Reading a minibinder interface on a DUF2190 family protein

The target is a protein of the DUF2190 family, where DUF stands for domain of unknown function. The site of interest is a patch of strands and neighboring loops, and the binder is a helical minibinder of 71 residues.

Target sequence: MIRIGNERTGCSNLVLQVAAGQEIEQGTMVALNAEGYAVPAAKATDLVIAGVAQSYANNRQGADGAEVVSVRRGAFVMAADATIKETDLLKTAYMADAKTLTLTAEGSSPVGTILEVAVDGVTVQVGTMGMDITVNVPATPEV

Starting binder: RSNLEMYYLYMQEALREGEPNLFNILLKPFARVAFGGDTSPPEAQRMLAAGEADRREALEMAREFMRRLAQ

The two are predicted to dock like this:
């Protein structure tokens, strides 16, 4: 099988319906809830990262879907808590809040792959799984 | 183009990139828009159920729905 060199420049922006009661700031991480509506990323299970907000959206007074937000997937610099060190390149980062990454997977949802750890932020490739799965390591959490 | 078409393209990309959770979550808004806000119809339910078991089948169902709308 021949694999032709390059790929994916597909759709870079996704316009999402915002969940009722939510406000999304430009430049923050946006997730989809179980109903497929956009919410700010948060430390919670069962969220699915959608991207980084390219626009402001204020749906605090609206029903589900009354406002929309544009998001992009790609590499973005975010804040990180103290669990992320420079030795964590290529690991999966998780949501600590809408602007902040953590390595703590429990109680959270994945964001993407850590590409760079710097003094003023951590670059994450949003929407990709990291390489933190190690071979021959069966003892994962019960969850 | 339309939100429906954008959801479909993102589902296709999610499948190609091996992102099953993103695929499944995008399928909900796809079905919601495709079926006018009400996913109770049997076709919508079959599409959502396929997303749990066979995401290629779910994507094919979405593609066929898109083709019907274009006509």
């Amino acid at each position: 099988m021949i694999r032709i060199g390059n790929e994916r420049t597909g759709c870079s922006n996704l316009v999402l319906q915002v969940a009722a009661g939510q406000e999304i700031e430009q430049g923050t991480m946006v997730a989809l809830n179980a109903e497929g509506y956009a919410v700010p990323a948060a430390k919670a299970t069962d969220l699915v990262i959608a991207g980084v907000a390219q626009s402001y959206a204020n749906n605090r007074q609206g029903a589900d879907g009354a406002e929309v937000v544009s998001v992009r997937r790609g590499a973005f610099v975010m804040a990180a808590d103290a669990t992320i060190k420079e030795t964590d390149l290529l690991k999966t980062a998780y949501m600590a809040d809408a602007k902040t990454l953590t390595l703590t997977a429990e109680g959270s949802s994945p964001v993407g792959t850590i590409l760079e750890v710097a003094v003023d932020g951590v670059t994450v490739q949003v929407g990709t799984m990291g390489m933190d799965i190690t071979v021959n390591v069966p003892a994962t959490p019960e969850v | 183009r339309s939100n429906l078409e954008m959801y479909y393209l993102y589902m296709q990309e999610a499948l190609r990139e091996g992102e099953p959770n993103l695929f499944n979550i995008l399928l909900k808004p796809f079905a919601r828009v495709a079926f006018g806000g009400d996913t109770s119809p049997p076709e919508a339910q079959r599409m959502l159920a396929a997303g749990e078991a066979d995401r290629r089948e779910a994507l094919e169902m979405a593609r066929e729905f898109m083709r019907r709308l274009a006509q």

Every structure and binding effect described here is computed, not measured. Each variant makes one or two swaps in the template, meaning the best design so far, and replaces it only by ranking higher. The first template is the starting binder, which the prediction cannot place on the target with confidence.

The first variant swaps Tyr10 to Leu in the binder's first helix, and predicted affinity declines from that of the template. Leucine keeps the position hydrophobic but gives up an aromatic ring and a hydroxyl. Either might matter, but neither design has a dependable pose in which to check. Tyr10 stays.

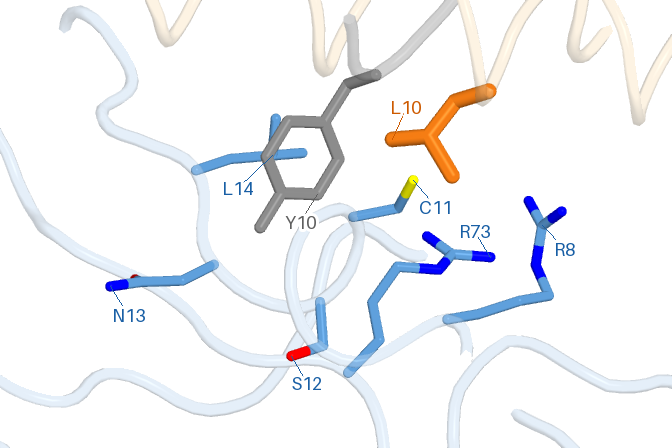
Binder Tyr10 to Leu, with the old side chain in gray, the new one in orange and target residues, including Ser12, Leu14 and Arg73, in blue. Each close-up shows one of several predicted models, with close polar atoms joined by dashes; only those that persist from model to model count as bonds in the text.

The next variant pairs Tyr10 to Phe with Lys28 to Arg in the binder's second helix. Its computed affinity for the target decreases. Both swaps are conservative: one keeps the ring without its hydroxyl, and the other keeps the positive charge. The placement remains uncertain, and the cost cannot be assigned to either alone.

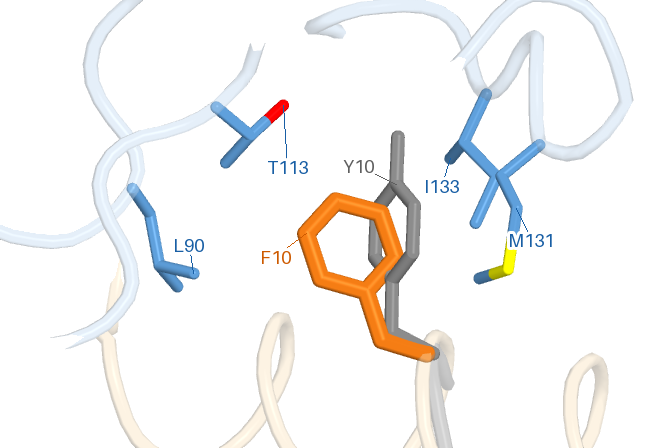
Binder Tyr10 to Phe, with the old binder overlaid on the new pose, beside target Leu90, Thr113, Met131 and Ile133.

Modeling suggests that Glu17 to Tyr, in the binder's first helix, loosens binding relative to the template. A negative charge gives way to a large neutral ring, but there are no trustworthy contacts to explain the result.

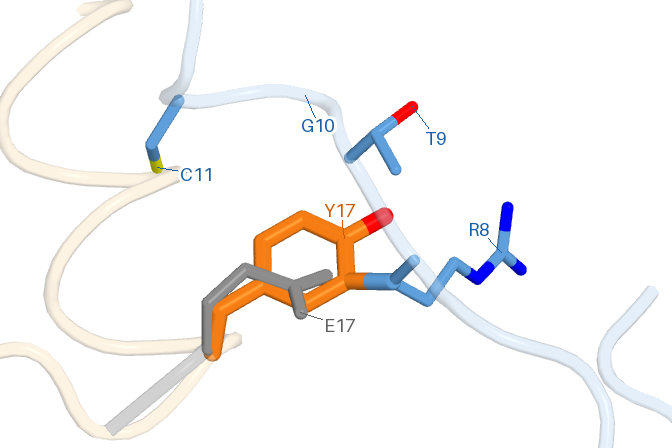
Binder Glu17 to Tyr, with the old binder overlaid on the new pose, beside target Arg8 through Cys11.

Against the target, Leu22 to Tyr together with Leu26 to Phe is predicted to make for a worse binder. These positions lie about a turn apart on the binder's second helix, so the swaps put two rings on one face. The added bulk brings no settled binding mode, and both swaps are dropped.

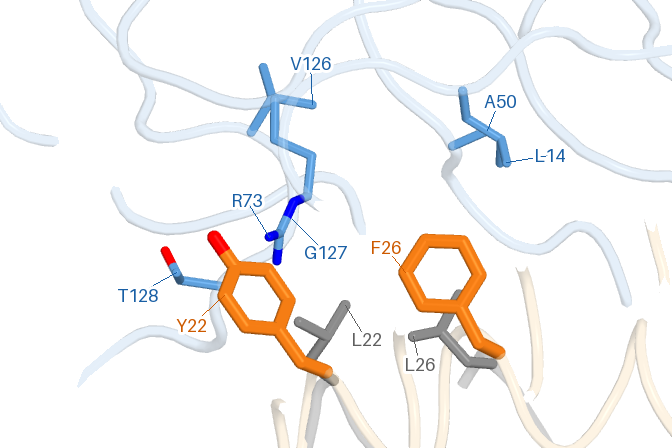
Binder Leu22 to Tyr and Leu26 to Phe, with the old binder overlaid on the new pose, beside target Leu14, Ala50, Arg73 and Val126.

Leu22 to Ile in the binder is expected to lower affinity for the target. Isoleucine is the same size as leucine but branches closer to the backbone, which helices tend to like less. With neither design reliably placed, that is only a possible reason. The starting binder is still the template.

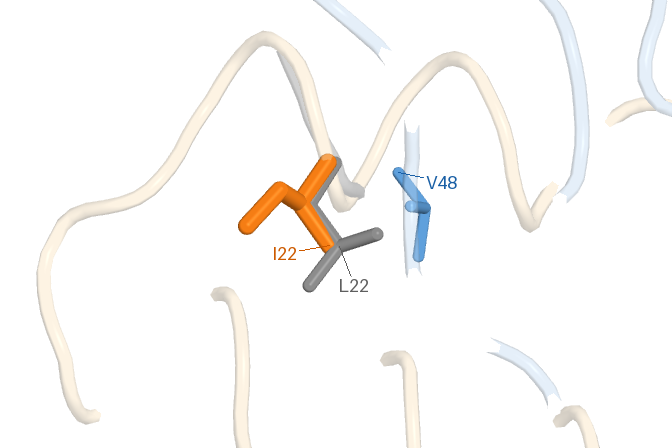
Binder Leu22 to Ile, with the old binder overlaid on the new pose, beside target Val48.

Next come Arg1 to Gln, at the binder's N-terminus, and Ile25 to Tyr, in its second helix. It seems from the prediction that this variant binds far more strongly than the template, and both swaps are carried forward.

There is now a pose to read. Binder Tyr25 nestles among target Leu32, Asn33 and Ala34 from one stretch of chain and Asp46, Leu47 and Val48 from another, and it hydrogen bonds to the backbone of Asp46. Tyrosine suits such a spot because it offers a broad nonpolar face with a polar tip. Binder Gln1 makes no consistent contact, so Tyr25 is the likelier source of the gain, although this variant does not separate the two.

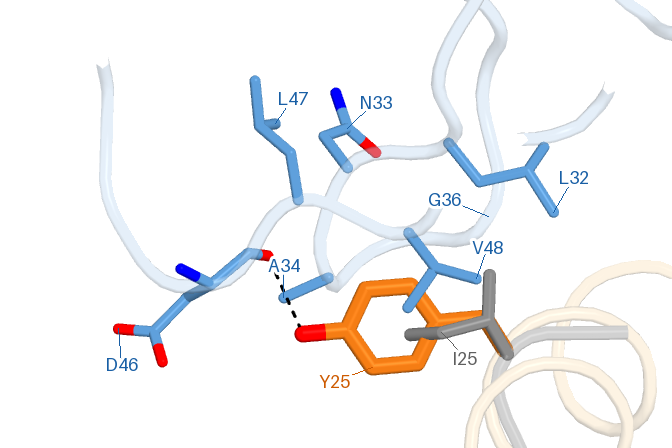
Binder Ile25 to Tyr among target Leu32, Asn33, Ala34, Asp46, Leu47 and Val48.

With Arg16 to His in the binder's first helix and Val33 to Ile in its second, predicted affinity improves over the template. Neither old side chain has a regular partner on the target, and the new ones only graze it, His16 at target Arg8 and Ile33 at target Gln17. The pose shifts, however. Binder Tyr10 gains a hydrogen bond to the backbone of target Val15, and binder Glu13 comes to rest against target Cys11. The benefit may come from this repositioning more than from direct contact. Both swaps join the template.

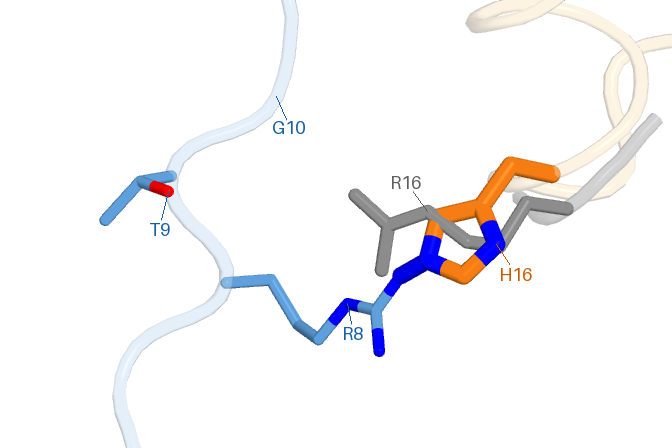
Binder Arg16 to His beside target Arg8, Thr9 and Gly10.

When binder Leu22 is swapped to Arg, the variant's computed affinity increases. Like leucine, arginine leans on target Val48, presumably using its long carbon stem. It also brings a positive charge close to target Arg73, which would ordinarily be unfavorable, so the local contacts do not explain the gain.

Again the pose moves. Binder Asn3 now touches target Val15 and hydrogen bonds to its backbone, and binder Met6 meets target Ser12. In exchange, binder Tyr7 and Tyr10 lose their hydrogen bonds to the backbones of target Gln17 and Val15, respectively, and binder Glu13 leaves target Cys11. The new arrangement may fit better as a whole. Arg22 is carried forward.

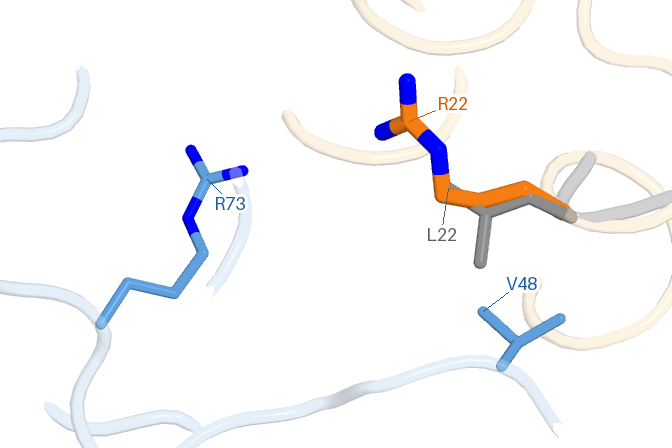
Binder Leu22 to Arg, with the old binder overlaid on the new pose, beside target Val48 and Arg73.

Modeling suggests that Asn3 to Val, early in the binder's first helix, greatly loosens binding relative to the template. Asn3 hydrogen bonds to the backbone of target Val15, a strand residue, and valine's side chain has no polar group to offer there. The variant can no longer be placed reliably, so the missing bond is a plausible cause inferred from the template. Asn3 stays.

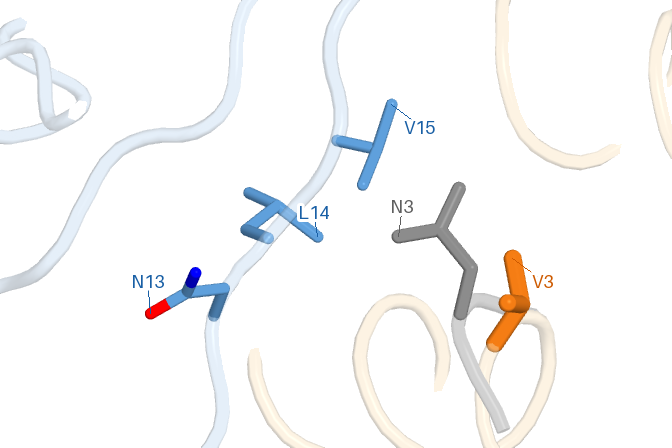
Binder Asn3 to Val, with the variant overlaid on the template's pose, beside target Asn13, Leu14 and Val15.

Tyr7 to Leu with Glu13 to Gln, both in the binder's first helix, is predicted to make for a far worse binder. In the template, Tyr7 lies against target Leu14 and Leu16 and hydrogen bonds to the backbone of Val15. Leucine retains only the Leu14 contact. Meanwhile, the salt bridge from Glu13 to target Arg73 becomes a hydrogen bond from neutral glutamine. The pose also shifts, and binder Arg32 loses its hydrogen bonds to target Gln17 and the backbone of Gly36. Either swap could be responsible, and neither is kept.

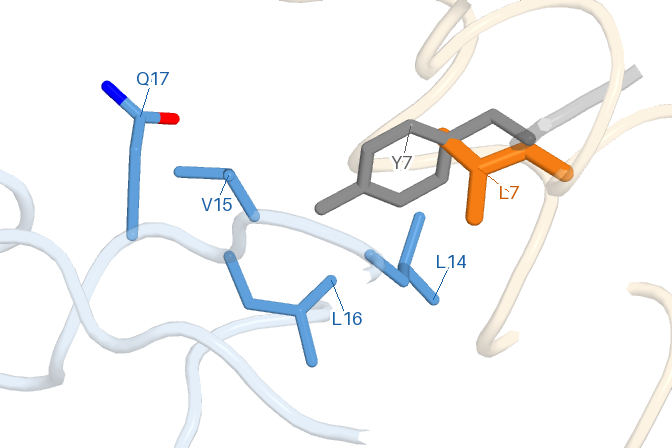
Binder Tyr7 to Leu beside target Leu14, Val15, Leu16 and Gln17.

Tyr25 to Leu in the binder is expected to lower affinity sharply. Leucine still reaches target Ala34 and Val48, but the contacts with Leu32, Asn33, Asp46 and Leu47 disappear, along with the hydrogen bond to the Asp46 backbone. Because this swap comes alone, it shows that the template's predicted binding depends on position 25. A smaller hydrophobic group apparently cannot do the same job.

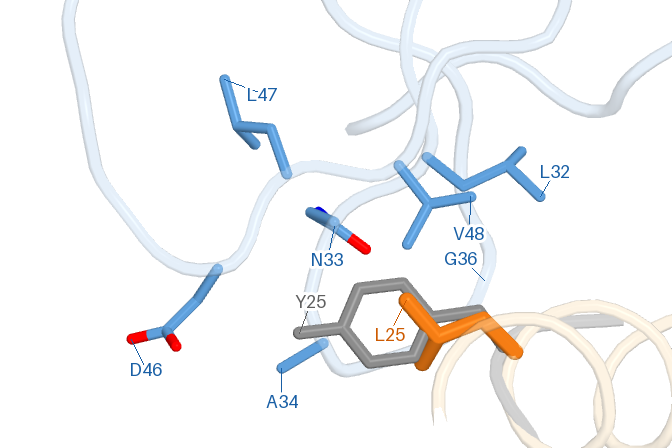
Binder Tyr25 to Leu among target Leu32, Ala34, Asp46 and Val48.

Another variant combines binder Glu17 to Asp with Tyr25 to Trp. In the prediction, it seems to bind much less strongly than the template, and its position on the target becomes uncertain. Glu17 has no lasting target contact to lose, so suspicion falls on tryptophan, whose larger ring system may fit poorly and lacks tyrosine's hydroxyl. Still, aspartate is less comfortable in a helix than glutamate and could contribute.

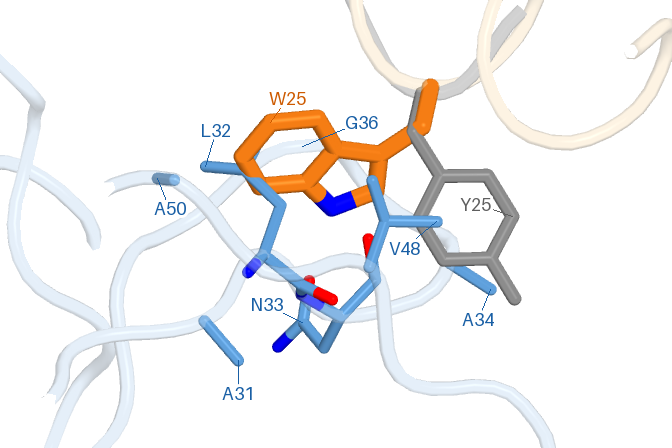
Binder Tyr25 to Trp, with the variant overlaid on the template's pose, among target Leu32, Asn33, Ala34 and Val48.

For binder Tyr25 to Phe on its own, predicted affinity shows a steep decline from the template. This is a clean comparison, since the ring remains and only the hydroxyl goes. Even so, the prediction no longer settles on a binding mode. The natural inference is that the hydrogen bond to the backbone of target Asp46 helps hold the ring in place, which also fits the result with leucine. Tyr25 stays.

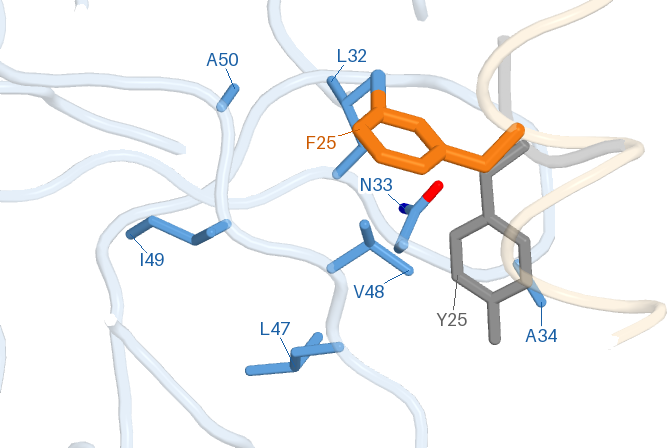
Binder Tyr25 to Phe among target Leu32, Ala34, Leu47 and Val48.

With Gly18 to Glu in a binder loop and Arg32 to Phe in the second helix, the variant's computed affinity decreases greatly. In the template, Arg32 rests against target Tyr37 and hydrogen bonds to Gln17 and the backbones of Glu35 and Gly36. A phenyl ring cannot supply those bonds. Gly18 makes no regular target contact, but glycine permits turns that other residues resist, so replacing it might strain the loop. The variant has no reliable pose to distinguish these explanations.

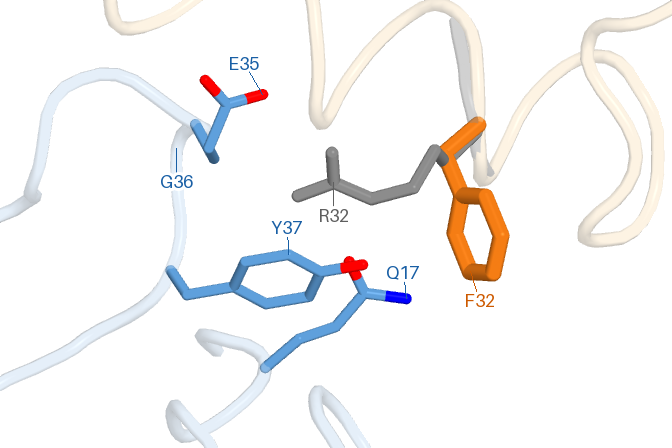
Binder Arg32 to Phe, with the variant overlaid on the template's pose, beside target Gln17, Glu35, Gly36 and Tyr37.

Gln1 to Arg, which restores the binder's original first residue, together with Arg55 to Lys in its fourth helix, is expected to lower affinity by a wide margin. Neither position engages the target consistently in the template, yet the variant cannot be confidently placed. The contacts do not explain this, and it is a reason not to dismiss Gln1 as a mere passenger alongside Tyr25.

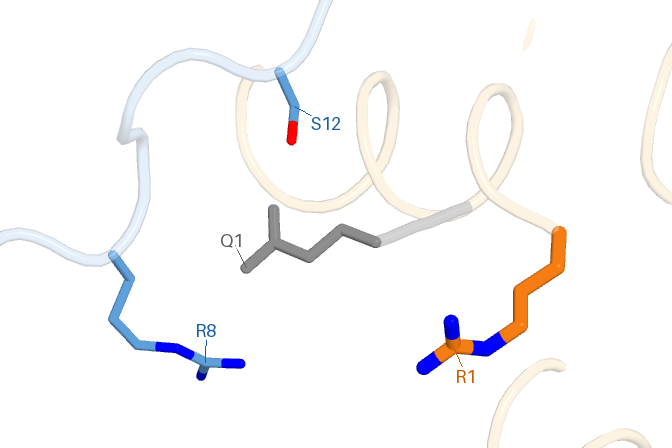
Binder Gln1 to Arg, with the variant overlaid on the template's pose, shown with target Arg8 and Ser12.

Modeling suggests that Met6 to Asn, in the binder's first helix, makes binding much looser than in the template. Methionine's long, flexible side chain lies against target Ser12. Asparagine is shorter, more polar and less favorable in a helix, so it may miss that contact or unsettle the helix. The variant's pose is too uncertain to tell.

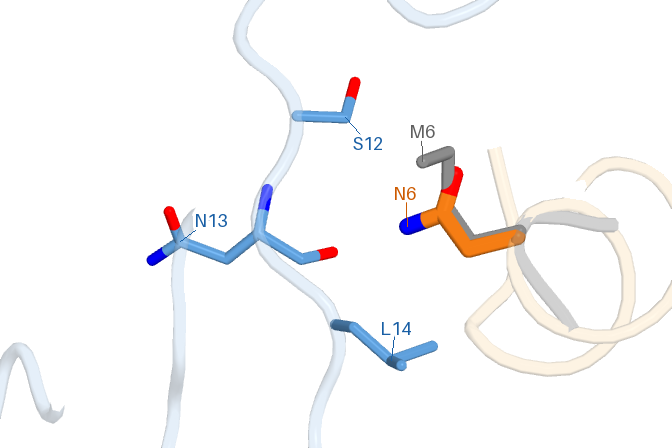
Binder Met6 to Asn, with the variant overlaid on the template's pose, beside target Ser12, Asn13 and Leu14.

Lys28 to His in the second helix, with Arg56 to Tyr in the fourth, is predicted to make for a much worse binder. In the template, binder Lys28 runs along target Glu35 and hydrogen bonds to the backbone of Ala34, while binder Arg56 has no stable partner on the target. Histidine may lack lysine's reach, but with two swaps and no dependable pose, that remains a guess.

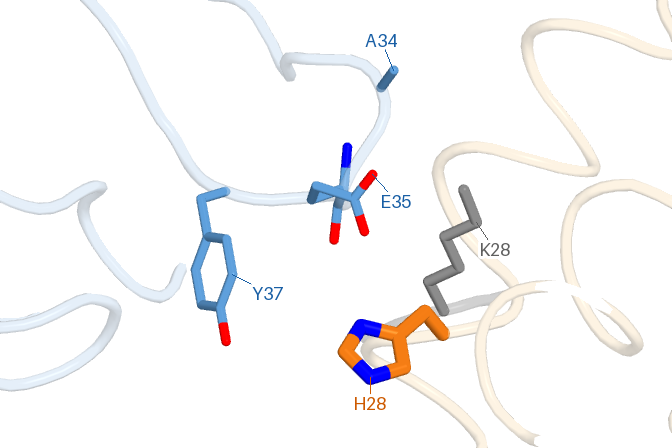
Binder Lys28 to His, with the variant overlaid on the template's pose, beside target Ala34, Glu35 and Tyr37.

The next variant swaps Asn3 to Ser and Glu5 to Leu in the binder's first helix. As modeled, it seems to bind far less strongly than the template. Serine only brushes target Val15 and does not form asparagine's hydrogen bond to its backbone, while position 5 makes no consistent contact before or after. Together with the valine result, this suggests that position 3 needs reach as well as polarity, though an effect of Leu5 cannot be excluded.

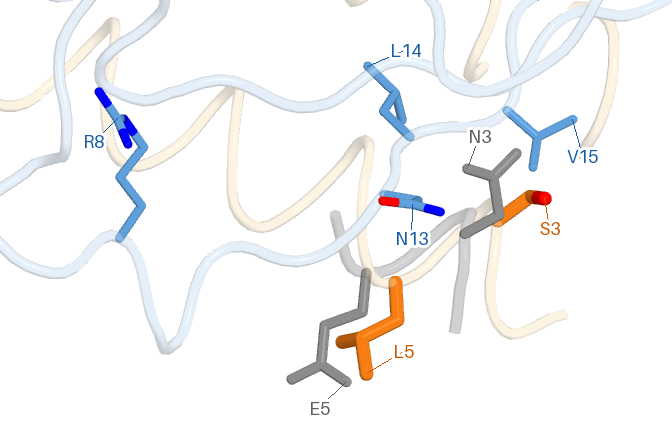
Binder Asn3 to Ser and Glu5 to Leu, shown with target Arg8, Asn13, Leu14 and Val15.

The best design overall is the template carrying Arg1 to Gln, Arg16 to His, Leu22 to Arg, Ile25 to Tyr and Val33 to Ile. It ranks far above the starting binder, and its interface is predicted with confidence.

Final binder: QSNLEMYYLYMQEALHEGEPNRFNYLLKPFARIAFGGDTSPPEAQRMLAAGEADRREALEMAREFMRRLAQ

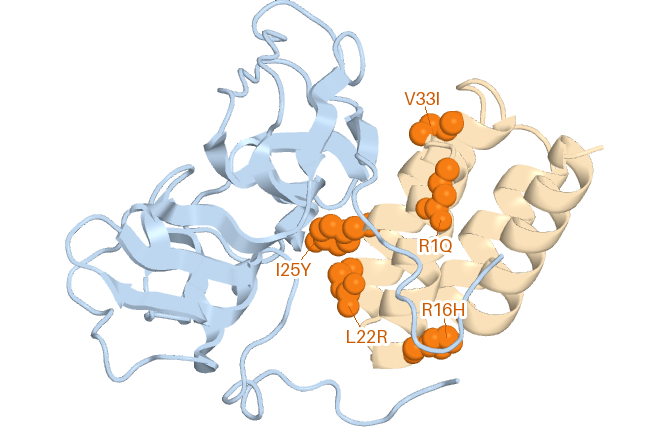
The whole final complex, with the target in pale blue, the binder in pale orange and the side chains that differ from the start as orange spheres.

What the predictions favor against this target is a pair of helices that cover nonpolar side chains while hydrogen bonding to the exposed backbone beside them. The clearest preference is for tyrosine at binder position 25, set among target Leu32, Ala34 and Val48 and bonded to the Asp46 backbone. On the same helix, binder Leu26 and Pro29 cover target Leu32 and Gly36. Long hydrogen bond donors appear to suit binder positions 28 and 32, where lysine and arginine reach the target backbone from Ala34 to Gly36, although both are tested only in paired swaps. At binder position 22, arginine ranks above leucine despite the nearby positive charge.

On the first helix, the predictions favor asparagine at binder position 3 and methionine at 6, facing target Val15 and Ser12. The best design also keeps Tyr7 against target Leu14 to Leu16, Tyr10 against Leu14 and hydrogen bonded to Arg73, and an acidic Glu13 paired with that same arginine.

The predictions argue against replacing these hydrogen-bonding side chains with purely hydrophobic or shorter ones, and against assuming that a binder residue without a visible contact is free to change. Above all, they favor keeping both the ring and the hydroxyl of Tyr25.